# A two-helix minibinder against a Rhodoferax DUF2384 protein

The binder covers a largely nonpolar helical face of the DUF2384 domain-containing protein from Rhodoferax sp., along with polar and charged residues on the neighboring strands, loops and helices.

Target sequence: MHSSCQQAPDRARDHQFIAMLDAYRSSGGLARAQEILAMFKRCGGPGVSALARWVVSRELICFEWQAQTWLPVFQFNRRDLTPDLRLRPVFAELTQIYDSWEVATWFSLPNPWLAQRAPVDTLRRDHDAVLEAARAERFALSG

Starting binder, 64 residues: MSREERERERRIRKELIRKFTRLFKIAFRDFFKNNDLSSPEGKKEFVELIKEFKDFMEWLEELL

Here is the predicted structure of the unmutated complex.
């Protein structure tokens, strides 16, 4: 008798990462930290200390997957590779209830407060709506 | 500050420490992969990276 024990490579986290990768494609995707730092060097821009300060100050989020540090690219102003500081109040709401992985997931998923659009896809048109959705999320999960 | 808020803050601080530590590890690893420490150019680049780390740690200390 043949035992075909196919070990599914799936973990919920791997499925979530793949889904995030698809969801972030139109906003610049996900970059590994070394890719961000290489881009800083090419542009004569900030160094690793600036990136670290932004993460500590909650101006950017980053998360770990498969021993790599990943950053959603939508967080950066494309022109000078600094954080989009309009996101700070959104992060301030979400980090009360979510770790960085969960924040990145939240931005990637359809949201009922945003007519089933992902927050990352709404940001260009309406930052205020995304902030309102984040507040609703915090309220619902804090209460 | 409630007990739940203190526990959340502690968890967040641990996560942030892991993150900045990992970022600097990445930067140093990338340096050693791409540079020759025995060359004058490599030594200069290494000193610059060390200075970035020192400046960050001083910034972090002042923040606390």
């Amino acid at each position: 008798m043949h035992s075909s024990c196919q070990q599914a490579p799936d973990r919920a986290r791997d499925h979530q990462f793949i889904a995030m990768l698809d969801a972030y494609r139109s906003s610049g995707g996900l970059a590994r930290a070394q890719e961000i730092l290489a881009m800083f060097k090419r542009c004569g821009g900030p160094g690793v200390s600036a990136l670290a300060r932004w993460v500590v100050s909650r101006e950017l989020i980053c998360f770990e997957w498969q021993a790599q540090t990943w950053l959603p690219v939508f967080q950066f102003n494309r022109r000078d590779l600094t954080p989009d500081l309009r996101l700070r109040p959104v992060f301030a709401e979400l980090t009360q209830i979510y770790d960085s992985w969960e924040v990145a997931t939240w931005f990637s998923l359809p949201n009922p407060w945003l007519a089933q659009r992902a927050p990352v896809d709404t940001l260009r048109r309406d930052h205020d709506a995304v902030l309102e959705a984040a507040r609703a999320e915090r309220f619902a999960l804090s209460g | 500050m409630s007990r739940e808020e203190r526990e959340r803050e502690r968890r967040i601080r641990k996560e942030l420490i892991r993150k900045f530590t990992r970022l600097f590890k990445i930067a140093f690893r990338d340096f050693f992969k791409n540079n020759d420490l025995s060359s004058p150019e490599g030594k200069k680049e290494f000193v610059e990276l060390i200075k970035e780390f020192k400046d960050f740690m001083e910034w972090l200390e002042e923040l606390l």

Target residues V48, L51, A52, V55 and V56 form the nonpolar face, and both binder helices lie against it. Binder helix 1 also reaches target Q34, E64 and S100. Each step alters the running best and is compared with it. All structures and shifts in binding described here are computed, not measured.

## Helix 1 and the edges of the nonpolar face

Step 1 is K19Q. The binder's lysine rests against target V55 and C62 and hydrogen-bonds to S100 and the C62 backbone. As a result of K19Q, predicted affinity is gained, and the variant becomes the running best. Glutamine keeps the same contacts, while new hydrogen bonds join binder E15 to target S100 and binder R8 to the backbone of target Q96. A shorter, neutral side chain may let this stretch of helix settle more closely.

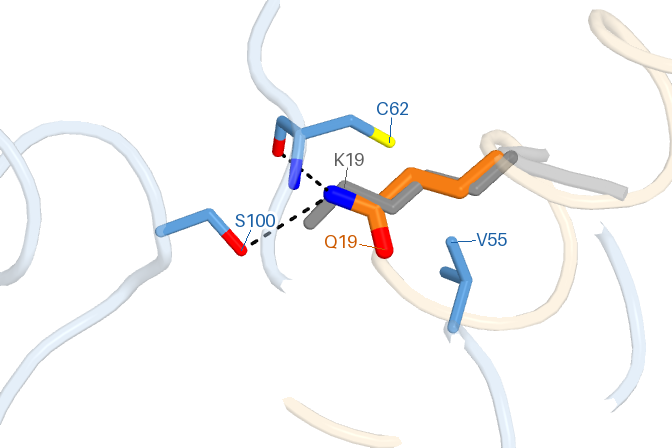
K19Q with target V55, C62 and S100; the old side chain is gray, the new one orange and the target's residues blue. In every panel, a dashed line is a polar contact in that particular model; only those that persist from model to model count as bonds in the text.

Step 2, A27I, replaces an alanine that sits against target V48. In this variant, the binder's modelled hold is much weaker, so alanine stays. Isoleucine reaches target L37 as well as V48, but binder F24 loses target S49 and binder I26 loses target Q34. The branched side chain probably needs more room than the site offers and displaces its neighbors.

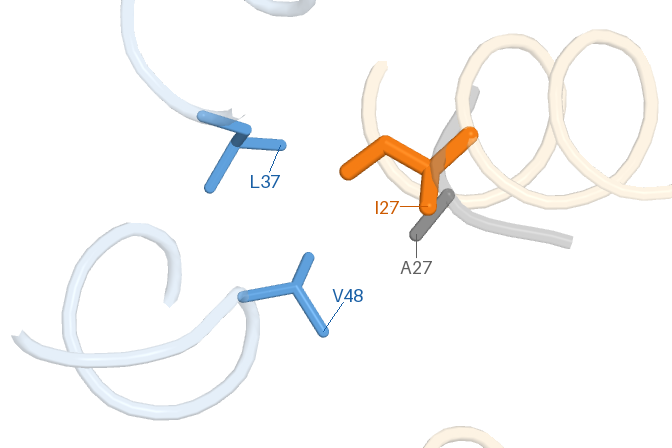
A27I beside target L37 and V48.

Step 3 is R13L, at a helix 1 position with no lasting target contact. Given R13L, binding is expected to be essentially unaltered, and the change is not kept at this step. Leucine makes no lasting contact either, which likely explains why removing the charge matters so little.

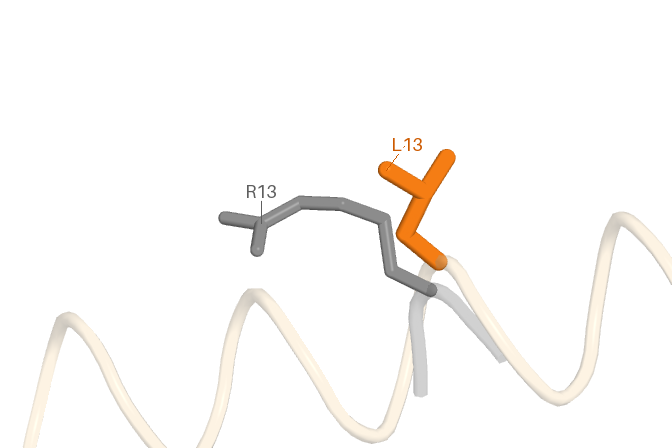
R13L, with no target residue near enough to draw.

## The polar rim and the end of helix 2

Step 4 combines Q19Y, R22Y and L60F. Binder Q19 hydrogen-bonds to target C62 and S100, binder R22 forms a salt bridge with target E64, and binder L60 grazes target V56. In a word, the prediction is worse, and the set is dropped. Y19 lies against target C62, F63 and T69 and bonds to the E64 backbone, Y22 meets target T69, and F60 meets target V56. The salt bridge disappears, as do the bonds from binder positions 15 and 19 to target S100. The added aromatic packing may not repay those polar losses.

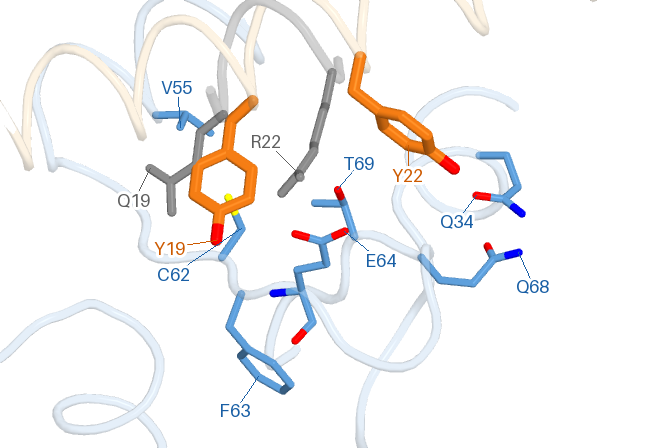
Q19Y and R22Y among target Q34, V55, C62, F63, E64, Q68 and T69.

Step 5, L63Q, alters a leucine near the binder's C terminus that only brushes target V56. If L63Q is made, predicted binding is comparable, and the running best stands. Glutamine has no steady partner on the target, suggesting that the leucine's marginal contact contributes little.

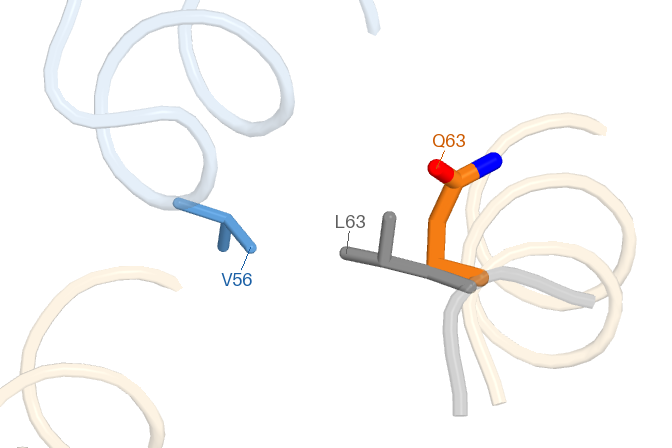
L63Q near target V56.

Step 6 makes E15D, I26A and E52L. Binder E15 hydrogen-bonds to target S100 near the like-charged D99, and binder I26 leans on target Q34. Binder E52 lies against target G47 and S49 and bonds to the backbone of V48 and S49. As a result of these changes, much predicted affinity is lost, and none is kept. The binder shifts: D15 retains the bonds to target S100, A26 loses contact, and L52 rests on target S49, A52 and R53. Leucine's side chain cannot hydrogen-bond, a plausible cost, though the three effects are not separable.

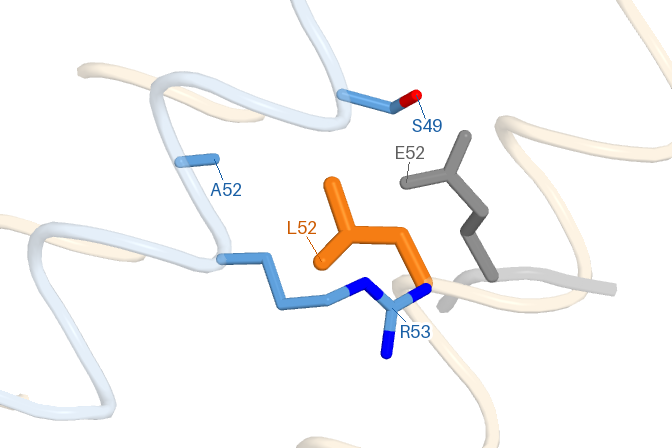
E52L with target S49, A52 and R53, the old binder laid onto the new pose.

## Both helices on the nonpolar face

Step 7 joins L16F, A27E and F56I. Binder L16 skims target V55, V56 and R58, binder A27 touches target V48, and binder F56 covers target A52, R53 and V56. Given this set, expected binding is greatly diminished, and it is discarded. The variant cannot be placed reliably on the target, so contacts offer no explanation. Putting a charge against a valine and removing an aromatic ring from the face are both possible causes.

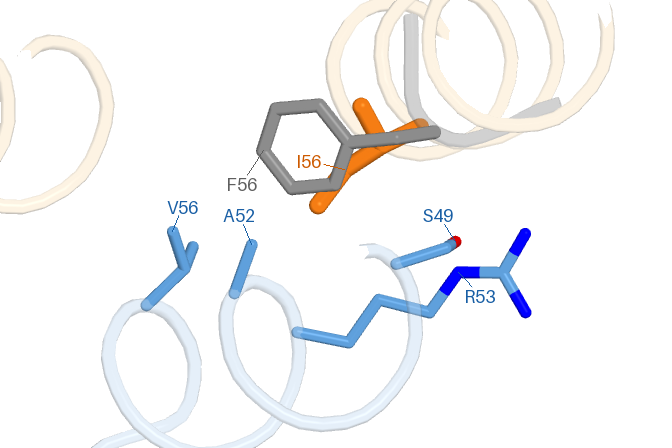
F56I with target S49, A52, R53 and V56.

Step 8 brings E15R, R22S and F56W. Binder E15 bonds to target S100, binder R22 pairs with target E64, and binder F56 lies on target A52, R53 and V56. Summed up briefly, the prediction is far worse, and the running best is unchanged. No dependable bound arrangement emerges. Arginine at position 15 might seem a good match for target D99, but any benefit could be outweighed by serine's inability to form a salt bridge or by tryptophan's bulk.

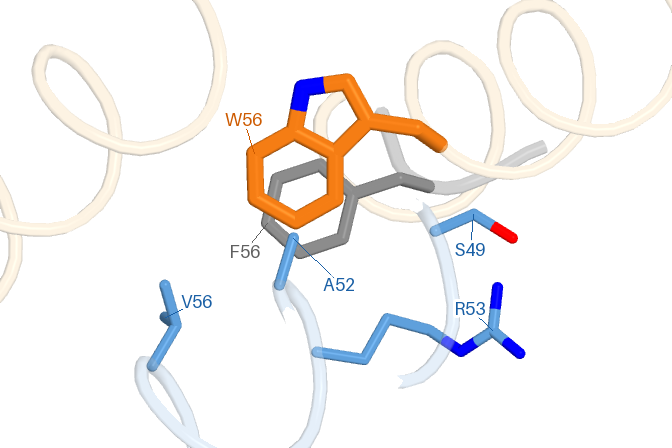
F56W with target S49, A52, R53 and V56.

Step 9 makes L23F, F56W and L63G. Binder L23 nestles against target L51 and A52, binder F56 spans target A52, R53 and V56, and binder L63 just reaches target V56. For this trio, the predicted verdict is unfavorable, and it is set aside. F23 spreads onto target A33, V55 and T69 too, but the binder moves, W56 and G63 have no steady contact, and hydrogen bonds to the backbone of target Q96 and S100 are lost. The larger side chains may be unable to sit on the face together.

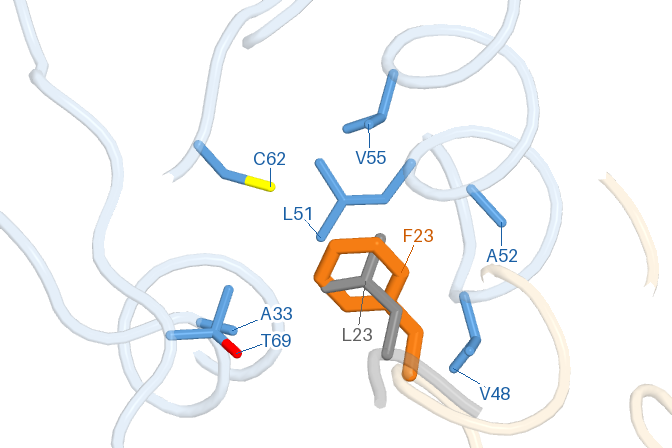
L23F among target A33, V48, L51, A52, V55, C62 and T69.

Step 10 combines A27Y, W59Q and L60M. Binder A27 meets target V48, binder W59 rests on target R53 and V56, and binder L60 lightly touches target V56. If these changes are made, binding is predicted to be far poorer, so none carries forward. In a shifted complex, Y27 contacts target L37 and V48, while Q59 touches target R53 and M60 only grazes it. Crowding at position 27 would fit step 2, and losing tryptophan's cover over target V56 may add to the cost.

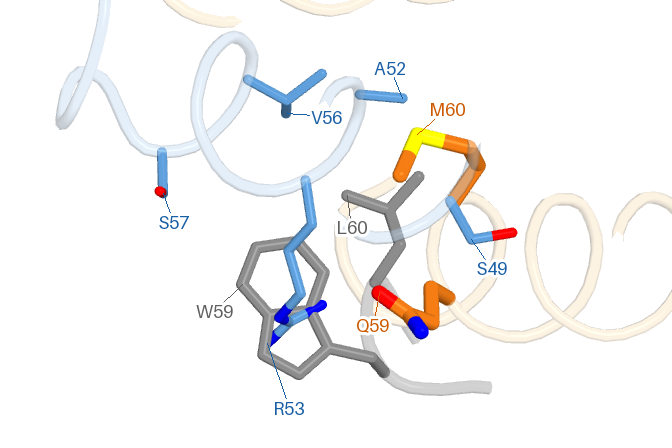
W59Q and L60M with target S49, A52, R53, V56 and S57.

Step 11 is E15Q, R22K and W59M. Binder E15 bonds to target S100, binder R22 pairs with target E64, and binder W59 covers target R53 and V56. As a result of the three changes, computed affinity falls sharply, and they are dropped. K22 preserves the salt bridge and M59 contacts target A52, R53 and V56, but Q15 disengages and binder Q19 also loses its bond to target S100. That hydrogen-bond network may be worth more than relief from the like charge of target D99, although the lost tryptophan could also matter.

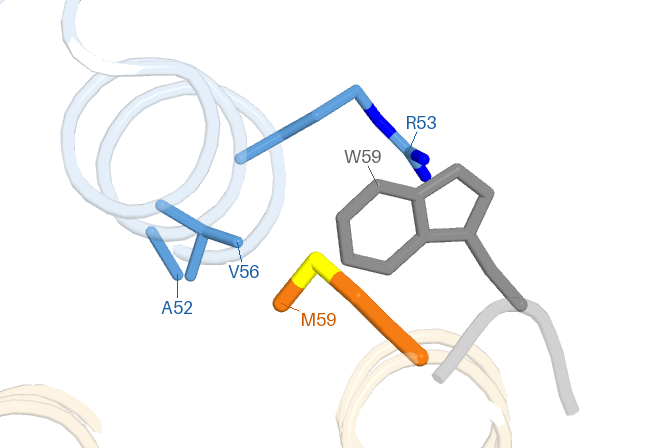
W59M with target A52, R53 and V56, the old binder laid onto the new pose.

Step 12 makes F56L alone, replacing the ring that lies over target A52, R53 and V56. In the F56L variant, the predicted hold on the target is much weaker, and phenylalanine stays. Leucine touches target S49 and R53, and binder F20 also loses its contact with target V56. Being nonpolar appears insufficient here; the broad, flat ring probably supports the packing of both helices.

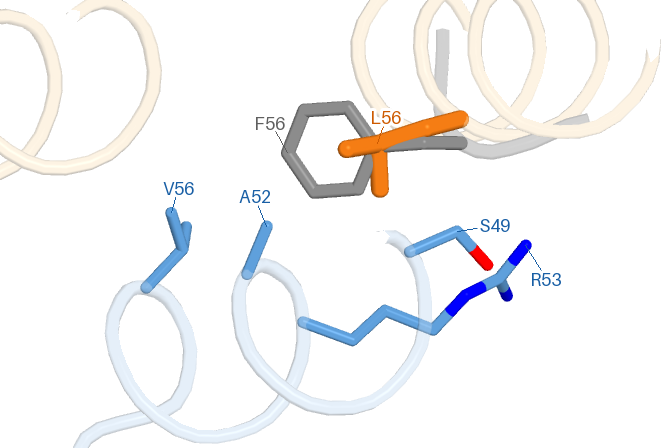
F56L with target S49, A52, R53 and V56.

Step 13 combines R8M, F24P and E52L. Binder R8 bonds to the backbone of target Q96, binder F24 covers target V48, S49 and A52, and binder E52 bonds to the backbone of target V48 and S49. Given these changes, binding is expected to be severely diminished, and they are not kept. There is no trustworthy placement from which to read contacts. Proline likely disturbs helix 1, and the other two changes remove hydrogen-bonding side chains.

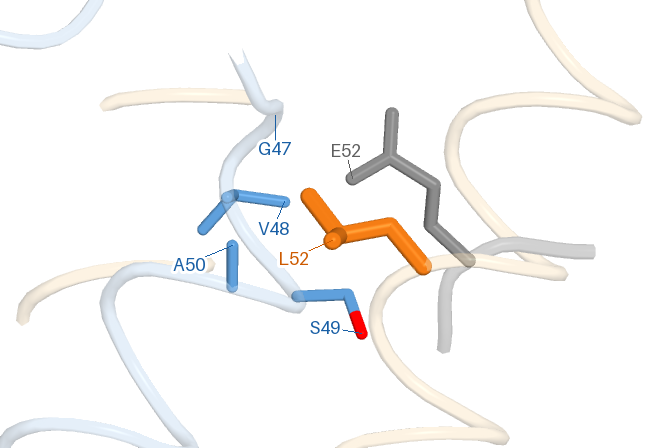
E52L with target G47, V48, S49 and A50, the variant laid onto the earlier design's pose.

## Around target V56 and R58

Step 14 makes R13L, L16G and L60Y. Binder R13 has no steady contact, binder L16 skims target V55, V56 and R58, and binder L60 grazes target V56. In a word, the prediction is better, and all three changes enter the running best. Y60 now rests on target V56, G16 remains marginal, and L13 stays off the target. The backbone of binder I12 gains a hydrogen bond to target R58, and binder R8 trades its bond to the backbone of target Q96 for packing and a bond with that side chain. Glycine may let helix 1 approach while tyrosine fills space beside helix 2. Neither is tested alone, and R13L by itself is neutral in step 3, so the credit belongs to the set.

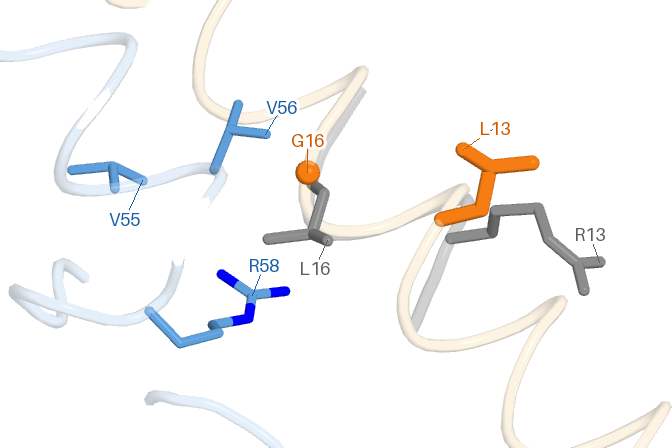
L16G and R13L with target V55, V56 and R58.

Step 15 brings I12L, L49F and F56Y. Binder I12 bonds through its backbone to target R58, binder L49 brushes target V48, and binder F56 sits on target A52 and R53. Looking at this combination, the computed verdict is unfavorable, and the running best stands. L12 lies against target R58 without the hydrogen bond, F49 stays peripheral, and Y56 adds target S49. Hydrogen bonds to target Q96 and A67 and a salt bridge to target K41 are lost. Binder D30 forms a new bridge to target K41, but this may not compensate.

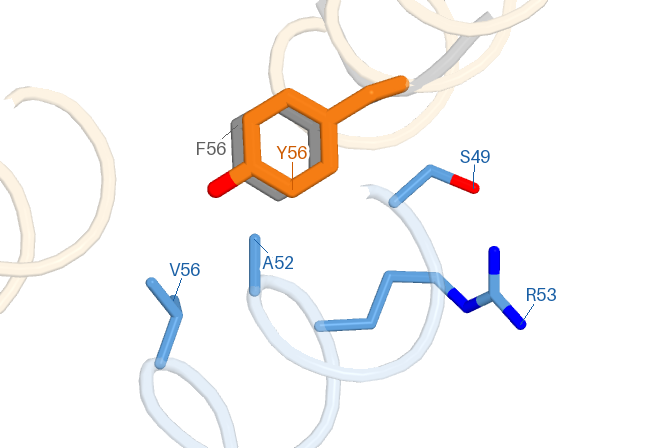
F56Y with target S49, A52, R53 and V56.

## Along the target helix from V48 to V55

Step 16 is E52Q. The glutamate lies against target G47 and V48 and hydrogen-bonds to the backbone of V48 and S49. If E52Q is made, binding is expected to be comparable, and the change is not adopted. Glutamine keeps those bonds and adds contact with target S49, while binder F24 loses its own contact there. Together with the E52L variants, this suggests that hydrogen bonding at the start of the target helix matters more than charge.

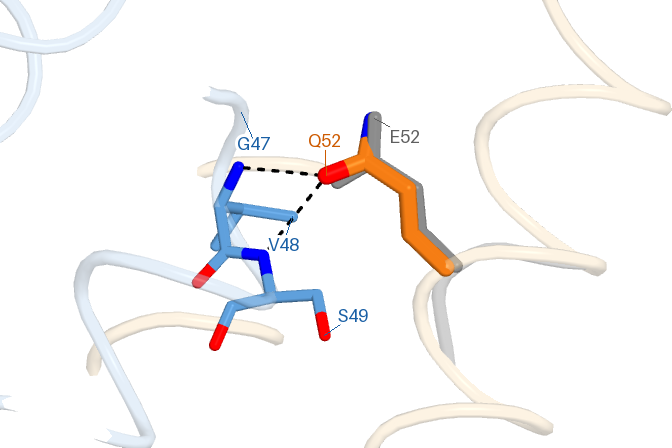
E52Q with target G47, V48 and S49.

Step 17, L23N, replaces a leucine seated among target L51, A52 and V55. As a result of L23N, a great deal of predicted affinity is lost, so leucine stays. The variant has no reliable position on the target. A short, polar amide would probably fill this nonpolar site poorly and shed water without finding hydrogen-bond partners.

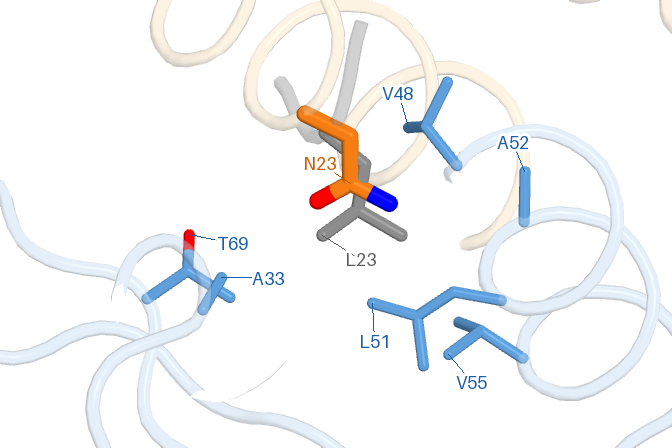
L23N with target A33, V48, L51, A52, V55 and T69, the variant laid onto the earlier design's pose.

Step 18 is F53L, at a helix 2 position with no persistent target contact. In the F53L variant, the modelled hold is about the same, and the change is not kept. Leucine also stays off the target, which likely accounts for the tolerance, although the bond between binder I12 and target R58 disappears.

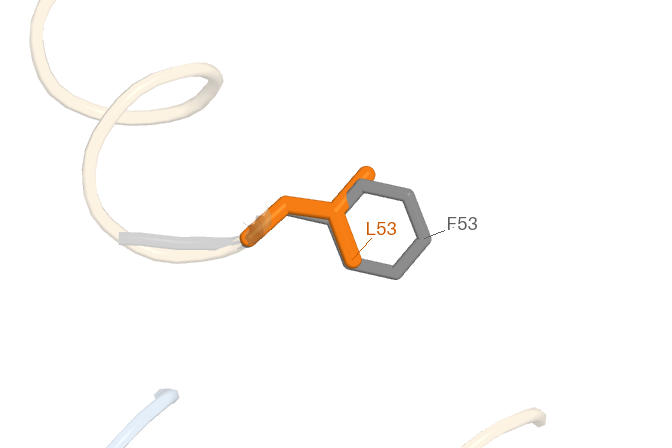
F53L, with no target residue near enough to draw.

## The whole interface

The best design overall comes from step 14. It carries R13L, L16G, K19Q and L60Y, has a confidently modelled interface, and is predicted to bind better than the starting binder.

Final sequence: MSREERERERRILKEGIRQFTRLFKIAFRDFFKNNDLSSPEGKKEFVELIKEFKDFMEWYEELL

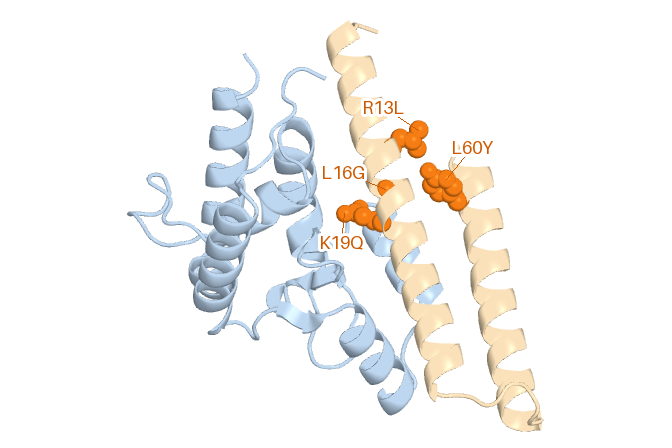
The whole final complex, with the target pale blue, the binder pale orange and the side chains that differ from the start as orange spheres.

The predictions favor a closely fitted nonpolar center. The clearest evidence is for leucine at binder position 23, phenylalanine at 56 and a small alanine at 27, each supported by a single change. Binder F20, F24 and W59 complete the cover over the target helix. Glycine at 16 and tyrosine at 60 are favored as part of a set, while positions 13, 53 and 63 tolerate the single changes tried.

Around that center, the predictions favor polar side chains with specific partners: glutamine at 19 for target C62 and S100, and glutamate or glutamine at 52 for the backbone of target V48 and S49. Binder E15 at target S100, R22 at target E64 and R8 at target Q96 also appear worth keeping, though that evidence comes from combined changes.

The predictions argue against bulk at binder position 27, a polar residue at 23, leucine at 52, proline within helix 1 and every tested replacement for F56. A larger side chain that touches more of the target is a poor trade when it dislodges the surrounding contacts.